Designing a minibinder against Exosporium protein C

A phenylalanine sits in a loop of our target, offering a broad, oily ring at a site that also holds several acidic side chains. The target is Exosporium protein C from Paenibacillaceae, or possibly one domain of it, and the binder is a 94-residue miniprotein. Every structure and binding verdict here comes from computation, and none has been checked by experiment.

Here is the target: MTQLLDARTSTNITLATPLFPVDSFLFQNPTLVGQIGLNVAADTEGVIRVKLEGQIGVFIVAENAFSPVMQITIVRGDQPTDPLVSTTFVQFLPAEVGPKSIAIEAADFNVQAPESGVLVYTMYATSQSEDMGRPGPECLTGVAVTD

And here is the starting binder: MRFPNFLRNPDEEYLEQLYEFLRQIIREVRRRDLSPEARRELAFLIFQMAGLAEEVHDRIRSGDFEGFDEFLEDFVEEFEDAFEQFVDILEENQ

This is the structural model for those sequences.
């Protein structure tokens, strides 16, 4: 029988939140765009599985000479170098401009119950072009279950 | 930083000039040591200007020039308003 362990949602940027982070443009360095901590007791038994969903609202400010590529990663942990759960590449046409909504889905399997009791997932985004804005919204949702 | 002359004098390179201008202001904000609040306000204004530019882009790339002179006058007015606010914030944070 599948049992729900925890479900969490993070929202980093909404249109209604003017206090959001300094780095409003994605360029080269991974930018944290979502993070959740799922309560998973250290003594949790069974097969732990996590379903992850992310949304990133971006804005392509200008036409590019080449097709720009955006990379979205989800890691298990709180650092860009932590174990990779998902990587998604999104390519745009050179003439594409304006708002884009990017949705990703991922799953994490064979997850060990964390000694801390908290299972952290972090979503990062980066762009090859300097004119990829991140006006939002930005959201990461996770659901942990055990069988 | 000044309101660019090309905006009131459209030619065949209008979109290219507009996009190069937007890139220049993005680079300017990235270069400066600004407070978090100032960066958010400037980014919001850049997104407003970029949204206006997208409307011009759509008209030009689709070849839809019906009422274009009046459309462009409205665009320049709105763009100038956003840019003036942008410059004001930059000057307040020097």

That ring is the target's Phe25, which forms a hydrophobic patch with Phe59, Val61 and Pro135. The target's acids here include Glu63, Glu130 and Asp131. The binder meets this surface with its first and second helices. We compare each variant with the reference, the best design so far, which at the outset is the starting binder.

We begin with binder Asn9 to Pro, Arg23 to Lys and Phe47 to Tyr. Asn9 lies in a loop without lasting target contact. Arg23, in the first helix, hydrogen-bonds to the backbone of target Glu63 and pairs with Asp131. Phe47, in the second, rests against target Phe25, Phe59, Gly133 and Pro135. This variant shows much poorer predicted binding. It yields no reliable bound structure, so we cannot tell which substitution is responsible.

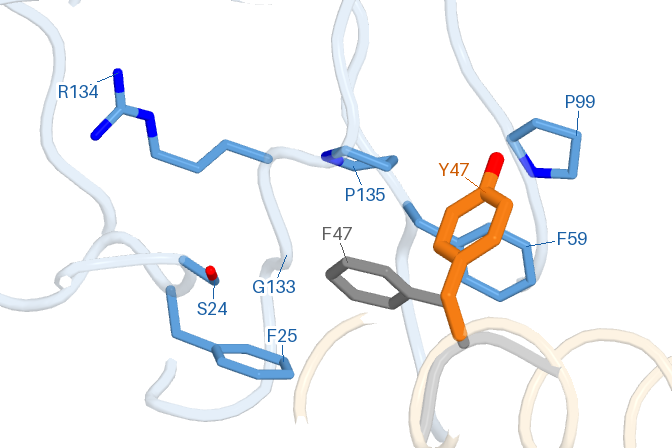
Phe47 to Tyr, overlaid on the reference pose, with the old side chain gray, the new one orange, and target residues including Phe25, Phe59 and Pro135 blue. The close-ups each come from a single predicted structure, whose polar contacts are dashed; a bond that most other predictions lack is treated as absent in the text.

Next come binder Arg27 to Glu and Ile46 to Ala. Arg27, in the first helix, forms a salt bridge with target Glu130, while Ile46, in the second, leans on target Phe25. Here's what the pair does to this binder: it sharply lowers predicted affinity. No dependable pose emerges. Plausibly, glutamate repels Glu130 and alanine is too short to cover the ring, though neither effect is isolated.

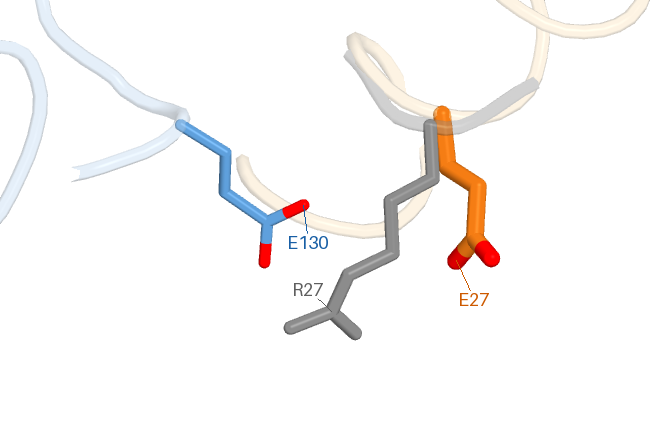
Arg27 to Glu beside target Glu130, overlaid on the reference pose.

Now take binder Arg30 to Ala with Phe47 to Tyr. Arg30, in the first helix, holds target Glu130 by a salt bridge and a hydrogen bond to its backbone, and Phe47 lies on the hydrophobic patch. The combination greatly weakens modelled binding to the target. The binder's placement becomes uncertain, but alanine can make neither of arginine's polar interactions, which may contribute.

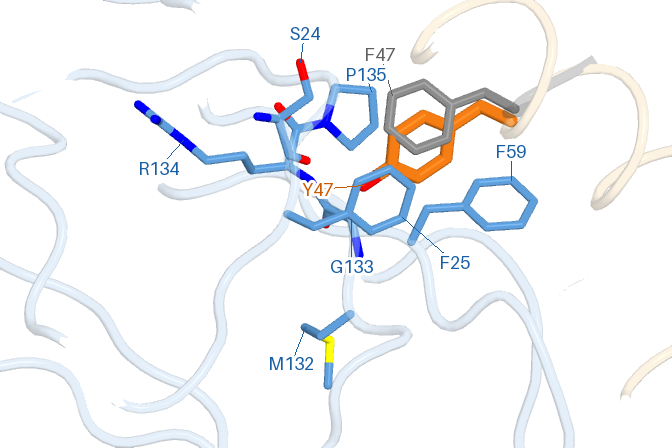
Phe47 to Tyr among target Phe25, Phe59 and Pro135, overlaid on the reference pose.

Consider binder Ile26 to Leu, Arg27 to His and Arg61 to Lys. Ile26, in the first helix, nestles against target Phe25, Val61 and Asp131. Arg27 pairs with target Glu130, and Arg61, in the second helix, with target Glu63. This variant shows far poorer computed binding. There are no trustworthy new contacts to read. Histidine, shorter and mostly neutral, probably makes a weaker partner for Glu130, but the other substitutions could matter too.

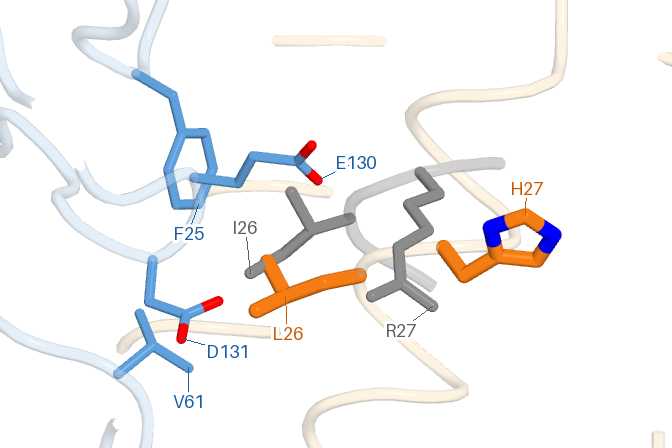
Ile26 to Leu and Arg27 to His, with target Phe25, Val61, Glu130 and Asp131.

Another variant combines binder Ile26 to Val, Phe47 to Ile and Ala50 to Lys. All the original residues face the hydrophobic patch, with Ala50, in the second helix, against target Phe59 and Val61. Here's what these substitutions do: they lower predicted affinity steeply. The complex is too uncertain to inspect. My suspicion is that a long, charged lysine fits badly where a methyl group sat, and losing the ring at 47 may add to the cost.

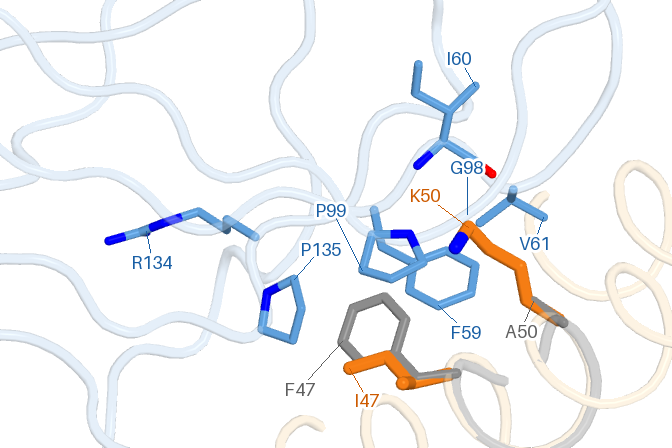
Phe47 to Ile and Ala50 to Lys near target Phe59, Val61 and Pro135, overlaid on the reference pose.

Turn to binder Arg23 to Phe and Arg27 to Glu. These arginines form salt bridges with target Asp131 and Glu130, respectively. Replacing them is predicted to weaken binding to the target severely. No convincing pose results. The likely difficulty is electrostatic, since this stretch of helix gives up positive charge and gains an acid opposite an acidic loop.

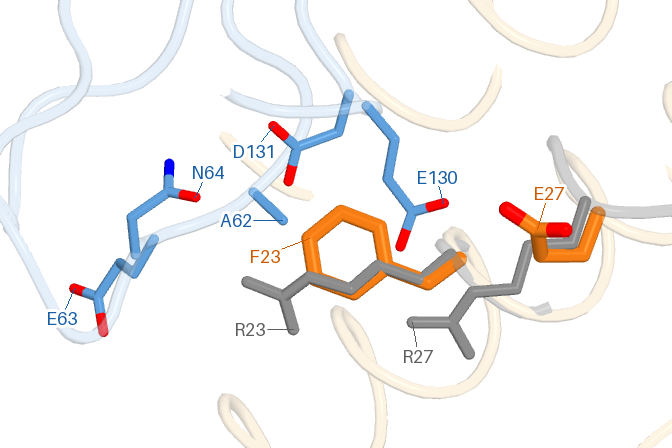
Arg23 to Phe and Arg27 to Glu near target Glu63, Glu130 and Asp131, overlaid on the reference pose.

On the binder's second helix, we have Pro36 to Ile and Glu54 to Val. Pro36 touches target Val22, while Glu54 only grazes target Phe59, Val97, Gly98 and Pro99. The variant shows much poorer predicted binding. It has no well-defined placement, and the modest original contacts do not explain so large a loss.

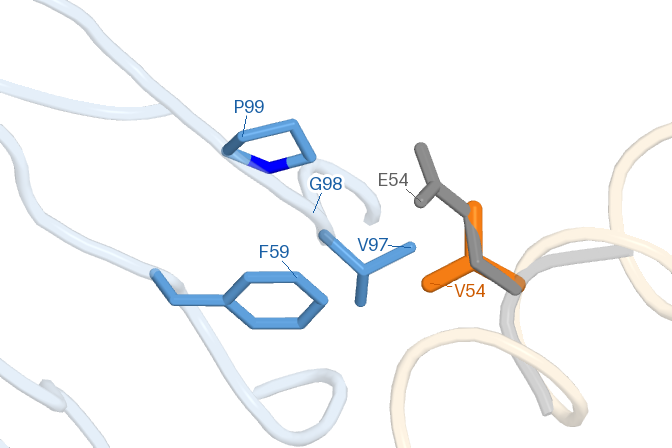
Glu54 to Val, with target Phe59, Val97, Gly98 and Pro99.

Now binder Tyr19 to Val joins Phe47 to Tyr and Arg61 to Glu. Tyr19, in the first helix, lies against target Ala62, Glu63 and Val97. Phe47 covers the hydrophobic patch, and Arg61 pairs with target Glu63. Here's what the set does to this binder: it greatly lowers computed affinity. Without a credible pose, we can only infer that reversing the charge beside Glu63, or shrinking the side chain at 19, is costly.

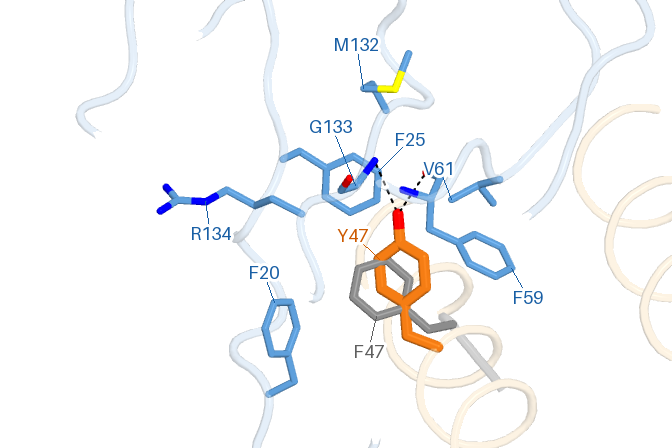
Phe47 to Tyr, with target residues including Phe25, Phe59, Val61 and Arg134.

Take binder Arg39 to Lys and Phe47 to Ser. Arg39, in the second helix, touches target Val22, and Phe47 spans target Phe25, Phe59 and Pro135. Together the substitutions drastically weaken modelled binding to the target. The new contacts cannot be assigned, but a small, polar serine would probably leave much of the hydrophobic patch uncovered.

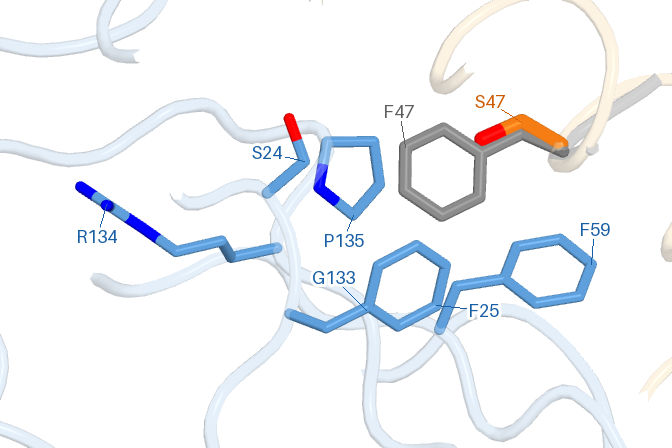
Phe47 to Ser among target Phe25, Phe59 and Pro135, overlaid on the reference pose.

Next is binder Arg30 to Met with Phe47 to Tyr, changing a partner of target Glu130 and the ring on the hydrophobic patch. This variant shows poorer predicted binding. Met30 lies against target Phe27 and Glu130, without the salt bridge or hydrogen bond, and Tyr47 retains only target Pro135. Elsewhere, binder Arg40 loses its packing against target Pro18, binder His57 leaves target Val97, and binder Arg61 loses its salt bridge to target Glu63. Such scattered losses suggest that the binder shifts, perhaps because methionine cannot hold Glu130 as arginine does.

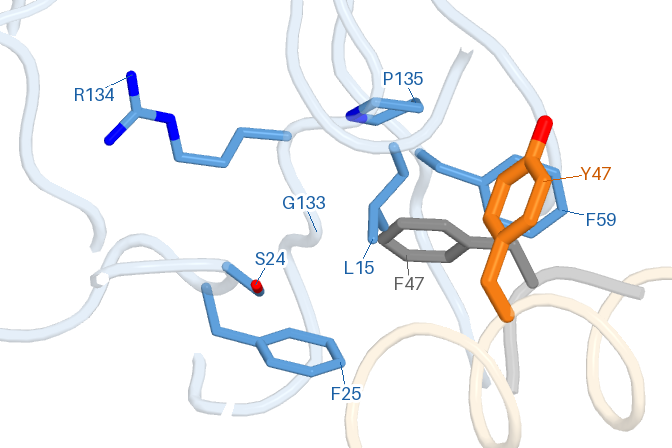
Phe47 to Tyr, with target residues including Phe25, Phe59, Arg134 and Pro135.

We move to binder Arg23 to Pro, Arg27 to Tyr and Ala50 to Ser. The arginines pair with target Asp131 and Glu130, and Ala50 meets target Phe59 and Val61. Here's what this combination does: it lowers predicted affinity by a wide margin. No reliable complex appears. Proline may disturb the first helix, the salt bridges are no longer possible, and serine brings a hydroxyl to an oily surface. Any of these could contribute.

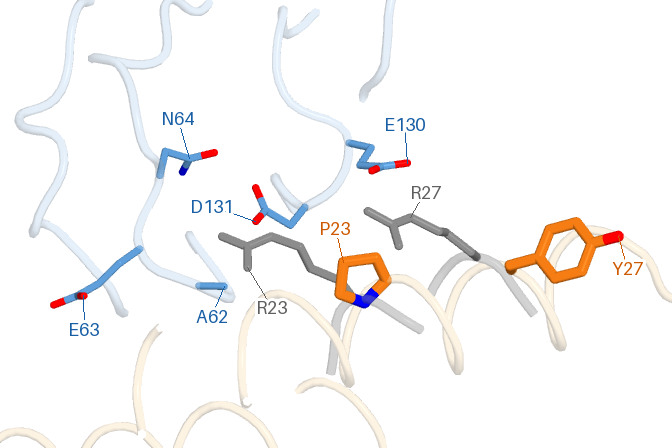
Arg23 to Pro and Arg27 to Tyr near target Glu63, Glu130 and Asp131, overlaid on the reference pose.

Now consider binder Arg39 to Gln and His57 to Arg, both in the second helix. Arg39 touches target Val22, while His57 hydrogen-bonds to target Glu63 and rests against it and Val97. The pair greatly strengthens predicted binding to the target, and both substitutions enter the reference.

Gln39 now lies against target Ser24 and hydrogen-bonds to its backbone. Arg57 makes a salt bridge with target Glu63 and a hydrogen bond to the backbone of Ala95. Between them, binder Ala43, Phe44 and Ile46 gain contact with target Phe25, Pro135 and Val61, respectively. It looks as though polar anchors toward either end seat the helix more snugly on the patch, although we cannot divide the credit between them.

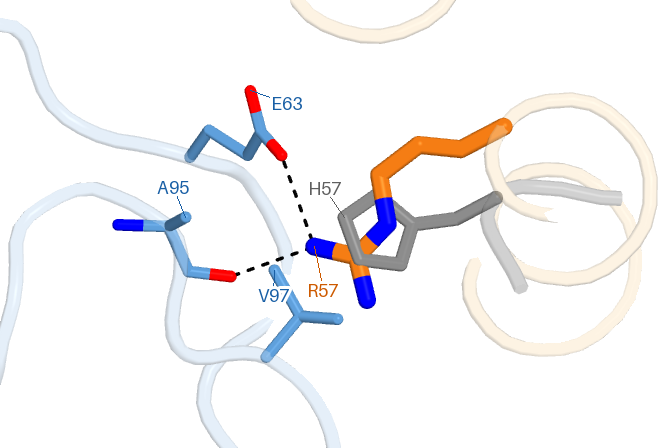
His57 to Arg, with target Glu63, Ala95 and Val97.

From this reference come binder Tyr19 to Arg and Phe47 to Tyr. Here Tyr19 touches target Ala62 and Glu63, and Phe47 touches target Phe25, Phe59, Val61, Gly133 and Pro135. The variant shows far poorer computed binding. Both new residues keep those neighbors, and Tyr47 adds a hydrogen bond to the backbone of target Arg134. Binder Arg30 gains contact with target Phe25, while binder Gln39 loses its packing against target Ser24. These small differences do not account for the drop.

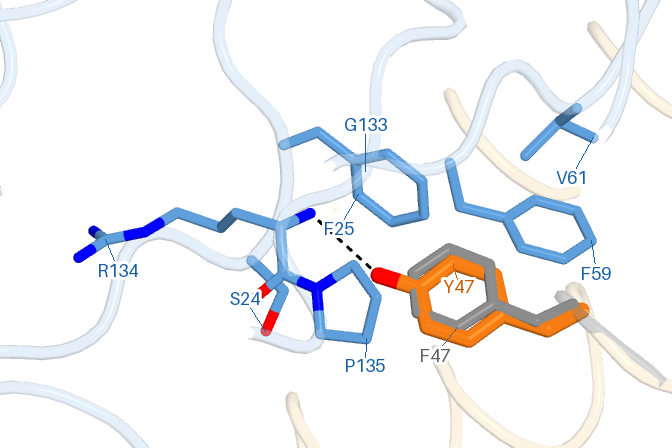
Phe47 to Tyr, with target residues including Phe25, Phe59, Val61 and Arg134.

Take binder Arg23 to Lys, Ile26 to Val and Phe47 to Tyr. Arg23 engages target Asp131 and the Glu63 backbone, Ile26 meets target Phe25, Val61 and Asp131, and Phe47 covers the patch. Here's what they do to this binder: they raise predicted affinity, and all three are carried into the reference.

Lys23 gives up the salt bridge, keeps the backbone hydrogen bond and touches target Ala62. Val26 keeps isoleucine's neighbors. Tyr47 leaves target Phe25 but hydrogen-bonds to the Arg134 backbone, while binder Arg30 reaches Phe25 and loses its bond to the target's Glu130 backbone. Tyrosine's new bond may help, yet the previous variant has it too. Each of these substitutions has appeared in a losing combination, so the accompanying residues seem to matter.

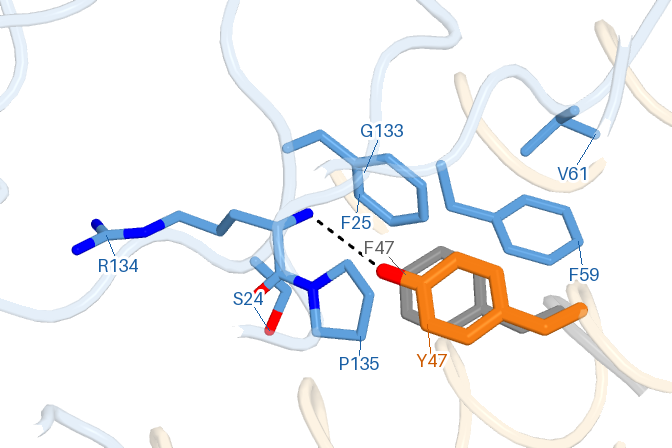
Phe47 to Tyr, with target residues including Phe59, Val61, Arg134 and Pro135.

Now we have binder Leu22 to Phe and Arg61 to Glu. Leu22, in the first helix, sits against target Val61, and Arg61 pairs with target Glu63. These substitutions severely weaken modelled binding to the target, so the reference stands. The pose is unresolved. Glutamate probably repels Glu63, and phenylalanine may crowd Val61, but the effects cannot be separated.

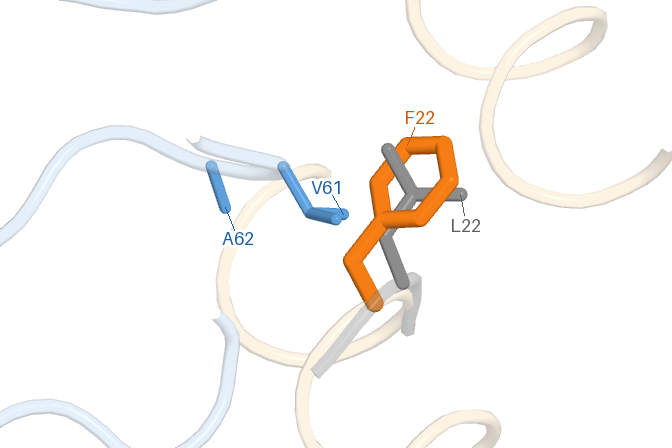
Leu22 to Phe beside target Val61 and Ala62, overlaid on the reference pose.

The best design overall therefore carries Arg23 to Lys, Ile26 to Val, Arg39 to Gln, Phe47 to Tyr and His57 to Arg. Its interface is modelled with confidence, and it is predicted to bind far better than the starting binder.

Here is its sequence: MRFPNFLRNPDEEYLEQLYEFLKQIVREVRRRDLSPEAQRELAFLIYQMAGLAEEVRDRIRSGDFEGFDEFLEDFVEEFEDAFEQFVDILEENQ

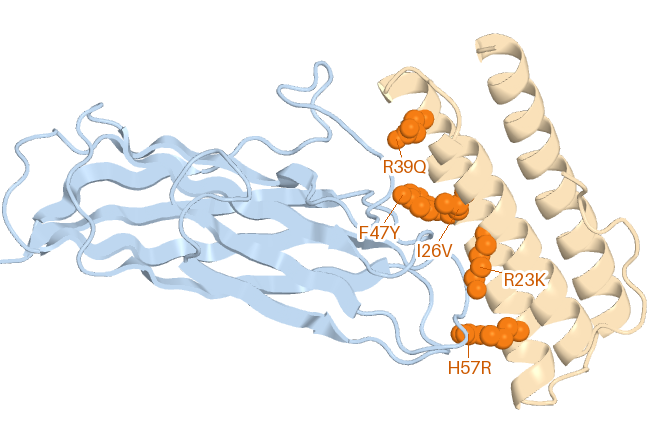
The whole final complex, with the target pale blue, the binder pale orange, and side chains that differ from the start as orange spheres.

So what does this target want? The predictions favor hydrophobic cover for its Phe25, Phe59, Val61 and Pro135. The binder supplies that with aliphatic side chains at 22, 26 and 46, a small alanine at 50, and an aromatic ring at 47, where tyrosine can also reach the target backbone in a suitable combination.

Around that center, they favor binder arginines at 27 and 30 for target Glu130, and at 57 and 61 for target Glu63, along with tyrosine at 19 and a long hydrogen-bond donor, lysine or arginine, at 23. The largest predicted gain comes from binder Gln39 and Arg57 together, each reaching the backbone of a target loop.

They argue against acids at binder positions 27 and 61, losing the ring at 19 or 47, polar or bulky residues at 50, and proline within the first helix. Since every variant changes several residues at once, treat each of these preferences as an inference from combinations.